# Varying an antibody Fv against a TfoX C-terminal domain-containing protein

Our target was a bacterial TfoX C-terminal domain-containing protein.

Target sequence: MPIDTRPVGQLKNIGPTVARRLMEIGVITRQDLEAVGPAAAYRHISANHPGKHLPVCYYLYSLEGALRDQHWNEIPEEVKRTLQEQVV

Starting Fv, numbered sequentially along each chain: VH: QVQLVQSGAEVKKPGASVKVSCKASGYTFTNGLMNWVRQATGQGLEWMGWMIIDSGYTGYAQKFQGRVTMTRNTSISTAYMELSSLRSEDTAVYYCARRLSFVDLLKGISRIVWGQGTTVTVSS VL: QSVLTQPPSVSAAPGQKVTISCSGSSSYIEDHTIYWYQQLPGTAPKLLIYSNNKRSSGIPDRFSGSKSGTSATLGITGLQTGDEADYYCGTLQSDPILSWVFGGGTKLTVL

Folding the sequences together gives this model.
């Protein structure tokens, strides 16, 4: 199967604002998001918005769900725990 | 080195079409996004649209909807921009510009590479 | 009629410092990262600054960027005659997604 290069704005859970913020850090396609990972993507996005509250868990679950083609509220609990540990 | 080499200058009459090519080298052509930007003499930069090379999806600026078509041929690593129904106001230098893919080591993708430009003159 | 406003021109002597401003509404500046491009006479634009204040590869540290509120600033110290160029700020927009928006440009003259 060819590398999945769908634009991040077409992935599940990813709306226009999050897609733009991903693009601003260089994450254009699903392949880019997979290579970076949700935790690192969140850290890069957050660095562009000092002083702004960007909900950590929402970003982690939305980005992981985008990689899994899964709604963010359906992420398995063990996956949620693993993601939260990566933000530390 | 990442390089974008565009086709040569063109002279067109009003009402005609022009197709500018942009050949890429030094990276995996199907990764990322190609933009087209133009600049009339003595004027600023004007974004025309983008194409995601792998999927062929496009997003065009409203001003060019219905007149611009962006395509590519992945076997020869070449992107194209075609502008139809040309007017004298379309006289400009046309650039392709590519955002390089993200580098995994936290470099981001700050690097944008521009082609050399293609002058299109529309005169009667 | 750019939605990002830059002064049309600035000038300074060799060795001096200059700043170039880029302002707009919060929908164009505050929540978005700012890019700066240099366009030397007769050439394609070149990326100087991305993510508000990060220099592109190969750009000397006398070029700097900052952003506060609805305004962004490109700073150039130790001016050289080779810095004479047009300078553009730019952002990505969400509608249409990933559209590029450029400022009107600023011509820098080194006297």
């Amino acid at each position: 199967m060819p590398i999945d290069t769908r634009p991040v704005g077409q992935l599940k859970n990813i709306g226009p604002t999050v897609a733009r913020r991903l693009m601003e850090i260089g994450v254009i396609t699903r392949q880019d998001l997979e290579a970076v990972g949700p935790a690192a993507a969140y850290r890069h996005i957050s660095a562009n918005h000092p002083g702004k509250h960007l909900p950590v868990c929402y970003y982690l679950y939305s980005l992981e769900g985008a990689l899994r083609d899964q709604h963010w509220n359906e992420i398995p609990e063990e996956v949620k725990r693993t993601l939260q540990e990566q933000v530390v | 080195q990442v390089q974008l080499v565009q086709s040569g200058a063109e002279v067109k009459k009003p009402g005609a079409s022009v197709k500018v090519s942009c050949k890429a080298s030094g990276y995996t052509f199907t990764n990322g996004l190609m933009n087209w930007v133009r600049q009339a003499t003595g004027q600023g930069l004007e974004w025309m649209g983008w194409m995601i090379i792998d999927s062929g999806y496009t997003g065009y600026a409203q001003k060019f909807q219905g007149r611009v078509t962006m395509t590519r041929n992945t076997s020869i690593s070449t992107a194209y921009m075609e502008l139809s129904s040309l007017r004298s106001e379309d006289t400009a230098v046309y650039y392709c510009a590519r955002r390089l893919s993200f580098v995994d080591l936290l470099k981001g993708i700050s690097r944008i590479v521009w082609g050399q430009g293609t002058t299109v003159t529309v005169s009667s | 009629q750019s939605v990002l406003t830059q002064p049309p021109s600035v000038s300074a002597a060799p060795g001096q410092k200059v700043t170039i401003s880029c302002s707009g509404s919060s929908s164009y500046i505050e929540d978005h990262t700012i890019y700066w491009y240099q366009q030397l006479p007769g050439t394609a634009p070149k990326l100087l600054i991305y993510s508000n204040n990060k220099r592109s590869s190969g750009i000397p540290d006398r070029f700097s960027g900052s952003k506060s509120g609805t305004s962004a600033t490109l700073g150039i110290t130790g001016l050289q005659t080779g810095d004479e160029a047009d300078y553009y700020c730019g952002t990505l927009q969400s509608d249409p997604i990933l559209s590029w928006v450029f400022g009107g440009g600023t011509k820098l003259t080194v006297l």

Every structure and binding effect here was computed, not measured.

## Variant 1

We began with VL aspartate 31 to glutamine, tyrosine 35 to threonine and serine 94 to tryptophan. Predicted binding was far weaker. VL Asp31 had formed salt bridges with target Arg20, Arg21 and Lys52, so losing its charge was a plausible cause, though no reliable pose emerged to check.

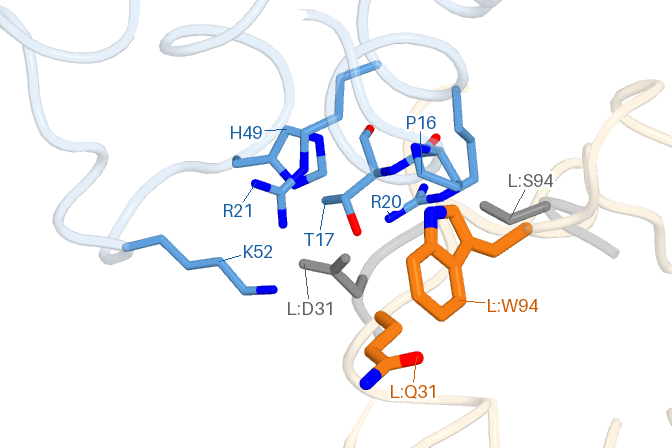
VL serine 94 to tryptophan and aspartate 31 to glutamine, old side chains gray and new orange, with target Pro16, Arg20, Arg21 and Lys52 in blue. Each close-up shows one of several predicted models, with close polar atoms joined by dashes; some don't hold up in repeat predictions, and the text doesn't count them.

## Variant 2

With VH isoleucine 52 to glycine and VL aspartate 95 to glycine, computed binding went up, giving a new incumbent. VH position 52 lost its packing on target Pro7, while VL Gly95 merely grazed target Pro16. The benefit may have been indirect, since VH Asn31 now reached target Thr29 and Gln31.

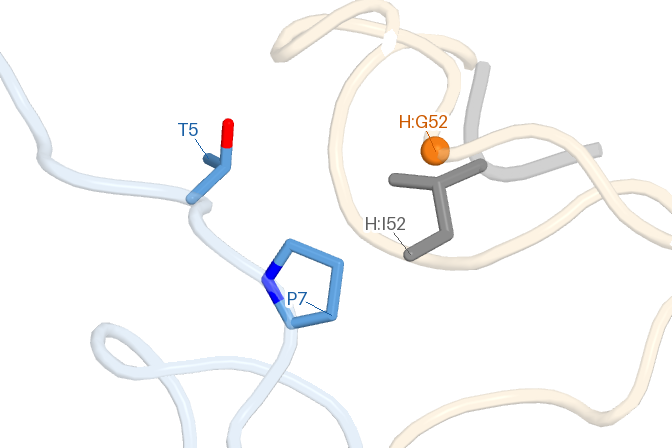
VH isoleucine 52 to glycine, beside target Thr5 and Pro7.

## Variant 3

Next came VH tyrosine 57 to asparagine, arginine 99 to histidine and serine 101 to leucine. Predicted binding was greatly reduced. The old residues had, respectively, packed against target Pro7 and Gln10, hydrogen-bonded to the target's Met23 and Glu24 backbone, and hydrogen-bonded to target Asp32. New packing around target Gly26 apparently could not compensate.

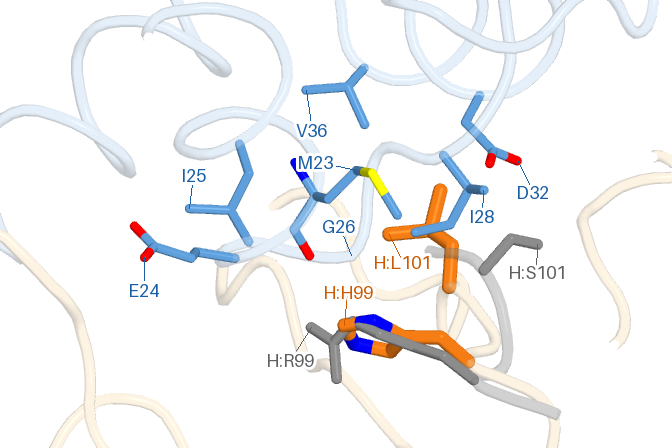
VH arginine 99 to histidine and serine 101 to leucine, near target Met23, Gly26, Ile28 and Asp32.

## Variant 4

VH phenylalanine 102 to leucine, with VL aspartate 31 to glycine and threonine 33 to proline, was predicted to diminish binding severely. The pose was uncertain. VL Thr33 had bonded through its backbone to target Glu24, which proline, lacking an amide hydrogen, might have prevented.

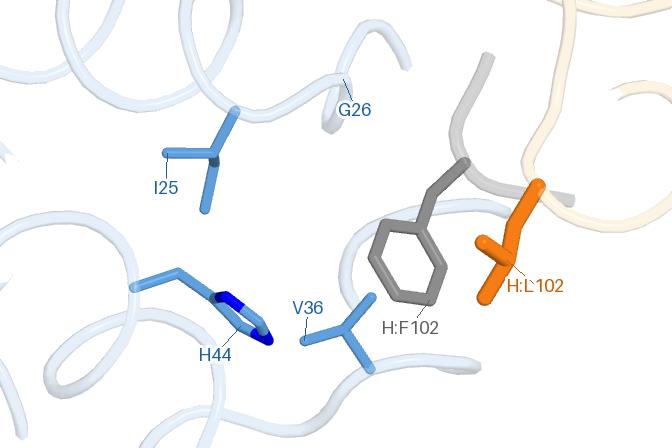
VH phenylalanine 102 to leucine, overlaid on the incumbent's pose near target Gly26 and Val36.

## Variant 5

After VH glycine 32 to histidine, leucine 33 to isoleucine and arginine 99 to isoleucine, computed binding went down sharply. VH Ile33 kept target Ile28 but lost Pro7 and Met23, and VH Ile99 made no lasting contact. VH Asn31 also lost its hydrogen bonds, suggesting that this whole patch loosened.

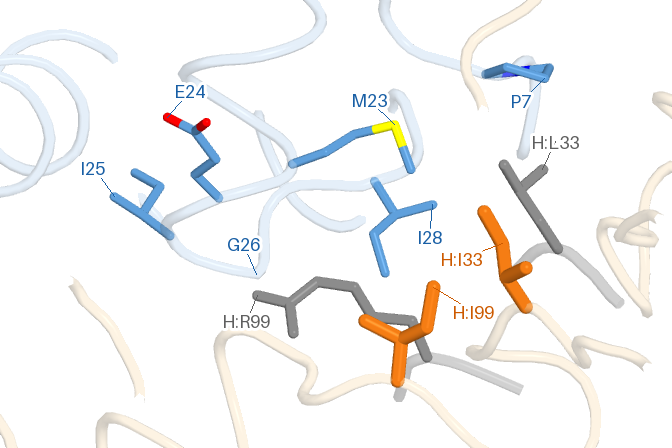
VH leucine 33 to isoleucine and arginine 99 to isoleucine, with target Pro7, Met23 and Ile28.

## Variant 6

This variant combined VH phenylalanine 102 to threonine with VL histidine 32 to tryptophan and leucine 92 to glutamine. Predicted binding was much weaker. VL His32 and Leu92 had both rested against target Arg20. Added bulk and polarity there may have hurt, but the complex could not be modelled with confidence.

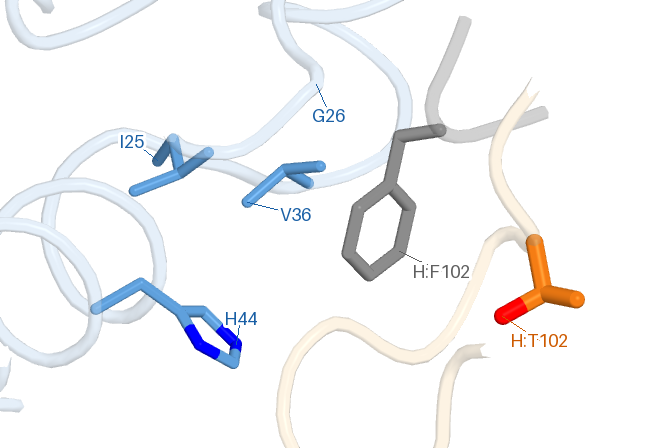
VH phenylalanine 102 to threonine, placed on the incumbent's pose beside target Gly26 and Val36.

## Variant 7

VH tyrosine 57 to lysine, arginine 99 to glutamine and serine 101 to tyrosine accompanied VL serine 94 to methionine. Computed binding dropped steeply. VL Ser94 had hydrogen-bonded to target Arg20 and the Pro16 backbone, a role poorly suited to methionine. Without a dependable pose, however, the cause stayed open.

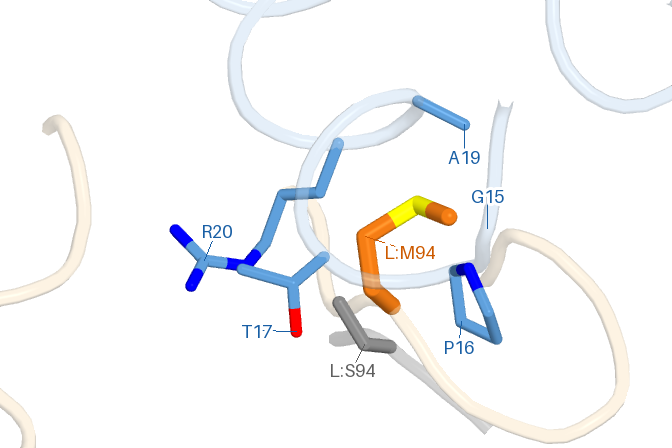
VL serine 94 to methionine, superimposed on the incumbent's pose near target Pro16 and Arg20.

## Variant 8

For VH serine 101 to arginine and valine 103 to isoleucine, plus VL serine 51 to glycine, predicted binding was reduced. VH Arg101 replaced a hydrogen bond to target Asp32 with a salt bridge, but VH position 103 stopped packing there, and VH Arg99 released the target's Met23 backbone. An attractive charge pair was seemingly not enough.

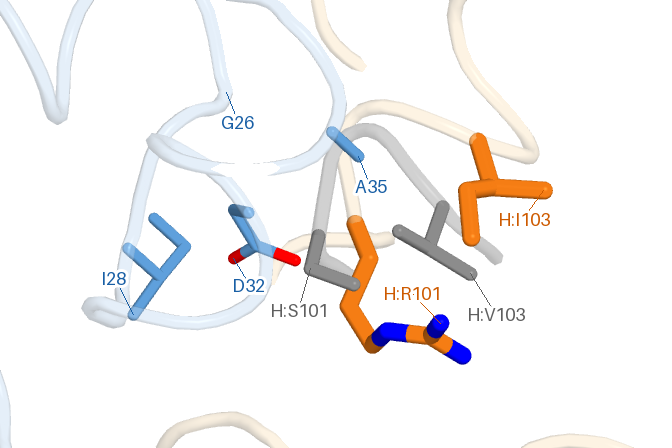
VH serine 101 to arginine and valine 103 to isoleucine, around target Asp32 and Ala35.

## Variant 9

Then came VH leucine 33 to histidine and VL aspartate 31 to glutamate. Predicted binding was far weaker, with no trustworthy pose. Glutamate kept the charge, but its extra length may have fitted the target's basic cluster poorly. Alternatively, polar histidine may have been unsuited to target Pro7, Met23 and Ile28, where leucine had packed.

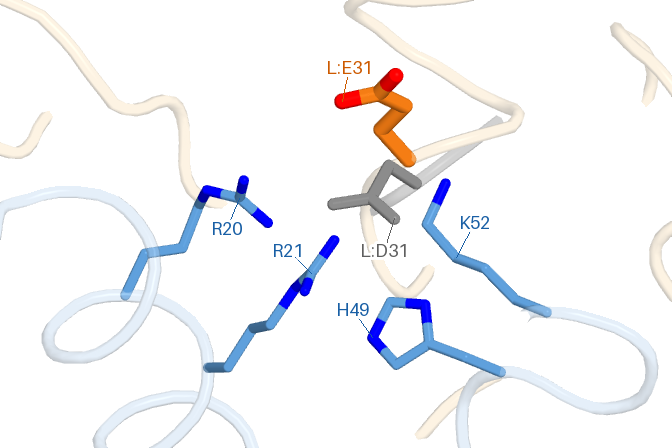
VL aspartate 31 to glutamate, with target Arg20, Arg21, His49 and Lys52.

## Variant 10

VH arginine 99 to glutamine and phenylalanine 102 to asparagine, with VL glycine 95 to phenylalanine, were predicted to boost binding, and all were carried forward. VL Phe95 packed against target Pro16. Yet VH Gln99 kept only target Ile28, and VH Asn102 lost the contacts with target Gly26 and Val36. The contacts did not readily explain this gain.

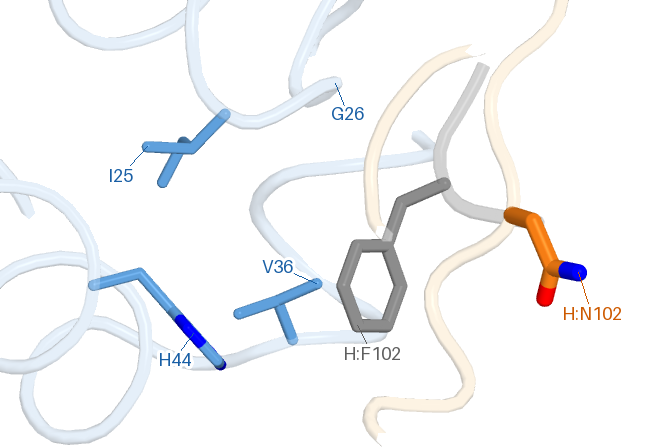
VH phenylalanine 102 to asparagine, near target Gly26 and Val36.

## Variant 11

With VH asparagine 31 to tyrosine, plus VL aspartate 31 to tryptophan and leucine 92 to phenylalanine, computed binding went far down. No convincing pose was found. The aromatics replaced residues that had engaged target Thr29, Asp32, Met23 and the basic cluster, so crowding and lost charge were both plausible.

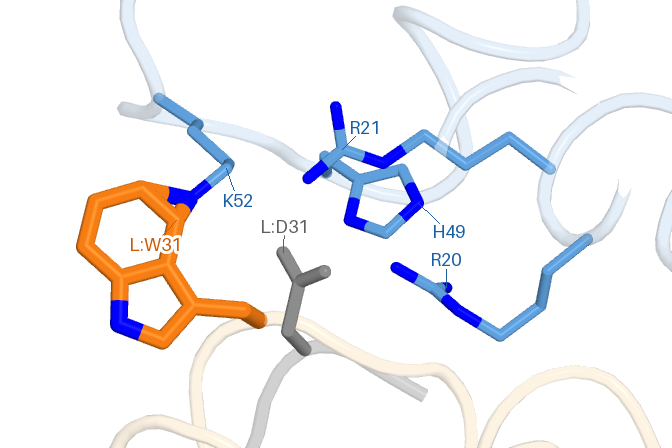
VL aspartate 31 to tryptophan, beside target Arg20, Arg21 and Lys52.

## Variant 12

Here we had VH leucine 100 to alanine and asparagine 102 to phenylalanine, with VL phenylalanine 95 to glycine and leucine 98 to valine. Predicted binding was improved, and this became the incumbent.

The restored VH Phe102 lay against target Gly26, Val27, Asp32 and Val36, its backbone bonding to Gly26 and Asp32. VL Val98 added target Ala19 to its packing on Arg20 and Met23. These gains presumably outweighed the contacts lost at VH Asn31 and VL position 95.

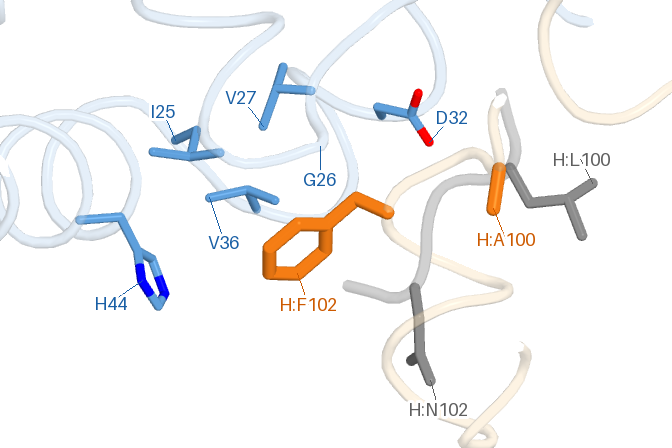
VH asparagine 102 to phenylalanine and leucine 100 to alanine, with target Gly26, Val27, Asp32 and Val36.

## Variant 13

VH phenylalanine 102 to arginine joined VL aspartate 31 to threonine and glutamine 93 to aspartate. Predicted binding was weaker. VH Arg102 traded contacts with target Val27 and Asp32 for hydrogen bonds to target Ile25 and His44. VL Thr31 retained the backbone bond to target Arg20 but lost the salt bridges, a likely cost.

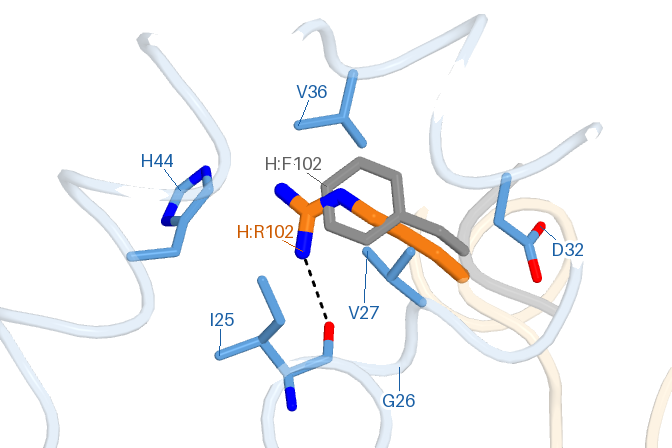
VH phenylalanine 102 to arginine, among target Ile25, Gly26, Val36 and His44.

## Variant 14

Following VH glycine 32 to tyrosine and tyrosine 57 to histidine, with VL threonine 33 to arginine, computed binding fell heavily. VL Arg33 preserved threonine's contacts. The smaller VH His57 lost target Pro7, however, and VH Phe102 lost target Asp32. With gains elsewhere, the contacts explained the drop only partly.

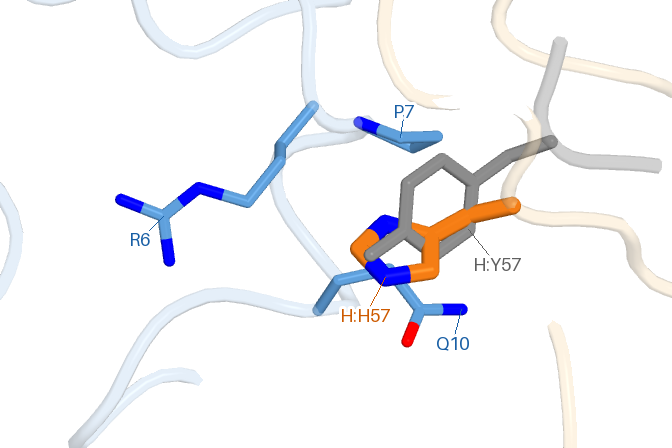
VH tyrosine 57 to histidine, beside target Arg6, Pro7 and Gln10.

## Variant 15

Together, VH arginine 111 to threonine and VL histidine 32 to glutamate were predicted to diminish binding. You might expect VL Glu32 to form a salt bridge with target Arg20, but it only packed there, losing histidine's hydrogen bond. VH position 111 no longer brushed the target, and VH Phe102 again lost target Asp32.

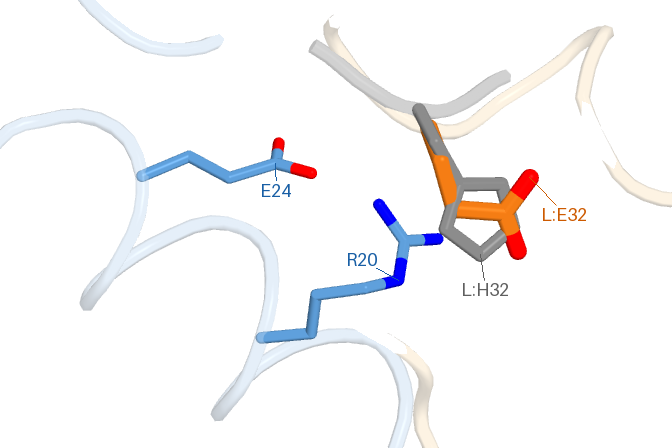
VL histidine 32 to glutamate, with target Arg20 and Glu24.

## Variant 16

For VL aspartate 31 to alanine and histidine 32 to tryptophan, predicted binding was greatly reduced. The backbone bond and packing at target Arg20 survived, while aspartate's salt bridges and histidine's hydrogen bond vanished. That suggested the polar side-chain interactions mattered most here.

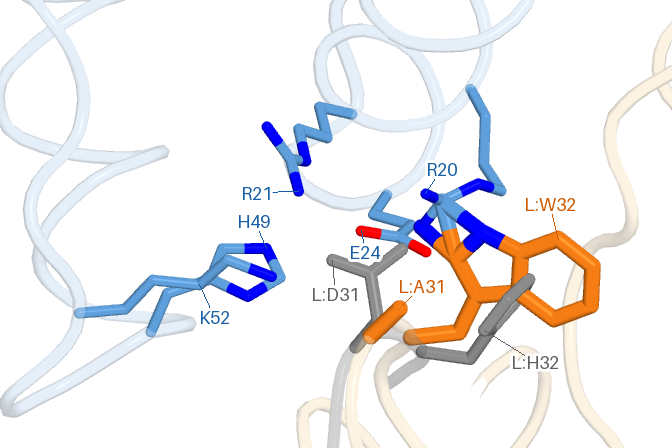
VL aspartate 31 to alanine and histidine 32 to tryptophan, near target Arg20, Arg21 and Lys52.

## Variant 17

VH phenylalanine 102 to tyrosine and VL valine 98 to isoleucine left predicted binding essentially unchanged, so the incumbent stayed. VH Tyr102 reproduced phenylalanine's contacts, and VL Ile98 additionally reached target Pro16. Both sites appeared to tolerate a close chemical relative.

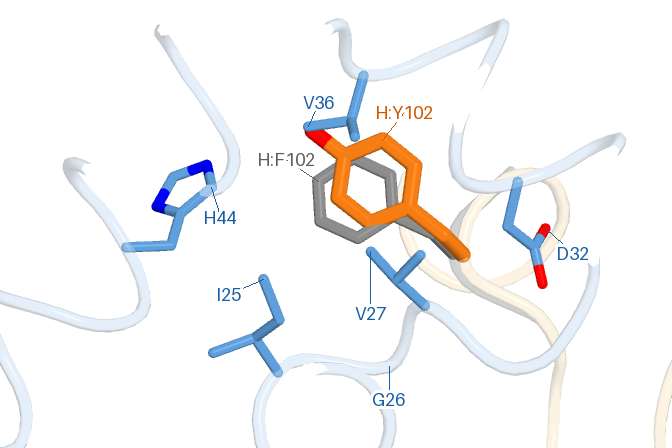
VH phenylalanine 102 to tyrosine, with target Gly26, Val27, Asp32 and Val36.

## Variant 18

With VH leucine 33 to asparagine and phenylalanine 102 to proline, computed binding went down a long way. VH Asn33 still met target Ile28. VH Pro102 packed against target Ile25, Val36 and His44 but lost the backbone bonds to target Gly26 and Asp32, perhaps because proline constrained the loop and offered no amide hydrogen.

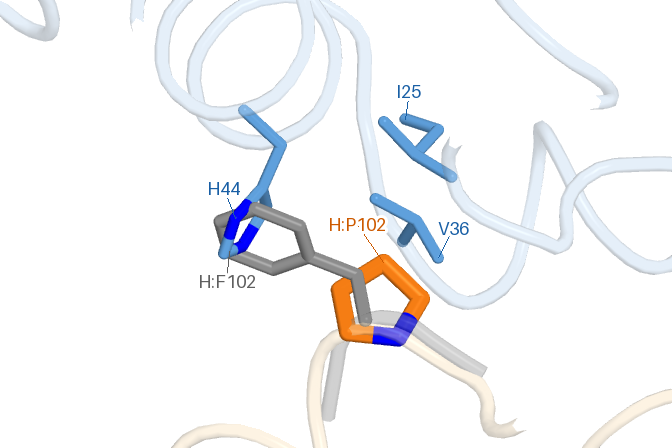
VH phenylalanine 102 to proline, with the incumbent overlaid on the new pose near target Ile25, Val36 and His44.

## The overall best

Variant 12 ranked best, with a confidently modelled interface and far stronger predicted binding than the start. It differed by VH Gly52, Gln99 and Ala100, and VL Gly95 and Val98.

Its sequence: VH: QVQLVQSGAEVKKPGASVKVSCKASGYTFTNGLMNWVRQATGQGLEWMGWMGIDSGYTGYAQKFQGRVTMTRNTSISTAYMELSSLRSEDTAVYYCARQASFVDLLKGISRIVWGQGTTVTVSS VL: QSVLTQPPSVSAAPGQKVTISCSGSSSYIEDHTIYWYQQLPGTAPKLLIYSNNKRSSGIPDRFSGSKSGTSATLGITGLQTGDEADYYCGTLQSGPIVSWVFGGGTKLTVL

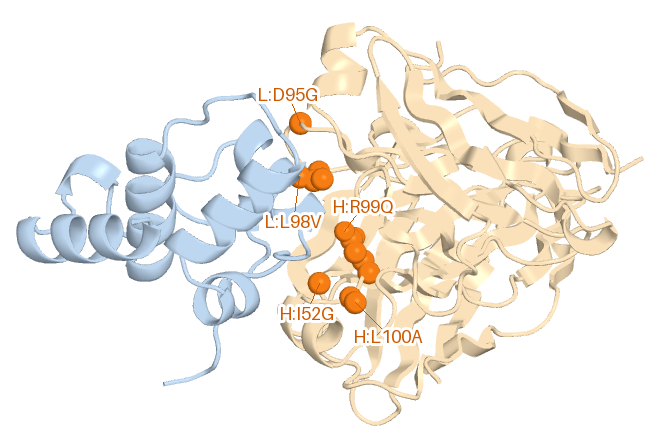
The final complex, target pale blue and binder pale orange, with side chains that differ from the start as orange spheres.

## What this target wanted

So what did the predictions favor? Mutations always came in groups, so each lesson is an inference.

In VL, they favored aspartate at 31, facing target Arg20, Arg21 and Lys52, with VL His32 and Ser94 also hydrogen-bonding to that Arg20. VL Thr33 offered its backbone to target Glu24, and aliphatic side chains at VL 92 and 98 covered target Met23.

In VH, they favored leucine at 33 against target Ile28, and tyrosine at 57 against target Pro7 and Gln10. Phenylalanine or tyrosine suited VH 102, packing on target Val36 with a backbone free to bond to target Gly26, although one improved variant managed with asparagine.

The predictions argued against replacing VL Asp31 or His32, putting polar residues at VH 33, and placing proline where the backbone made hydrogen bonds.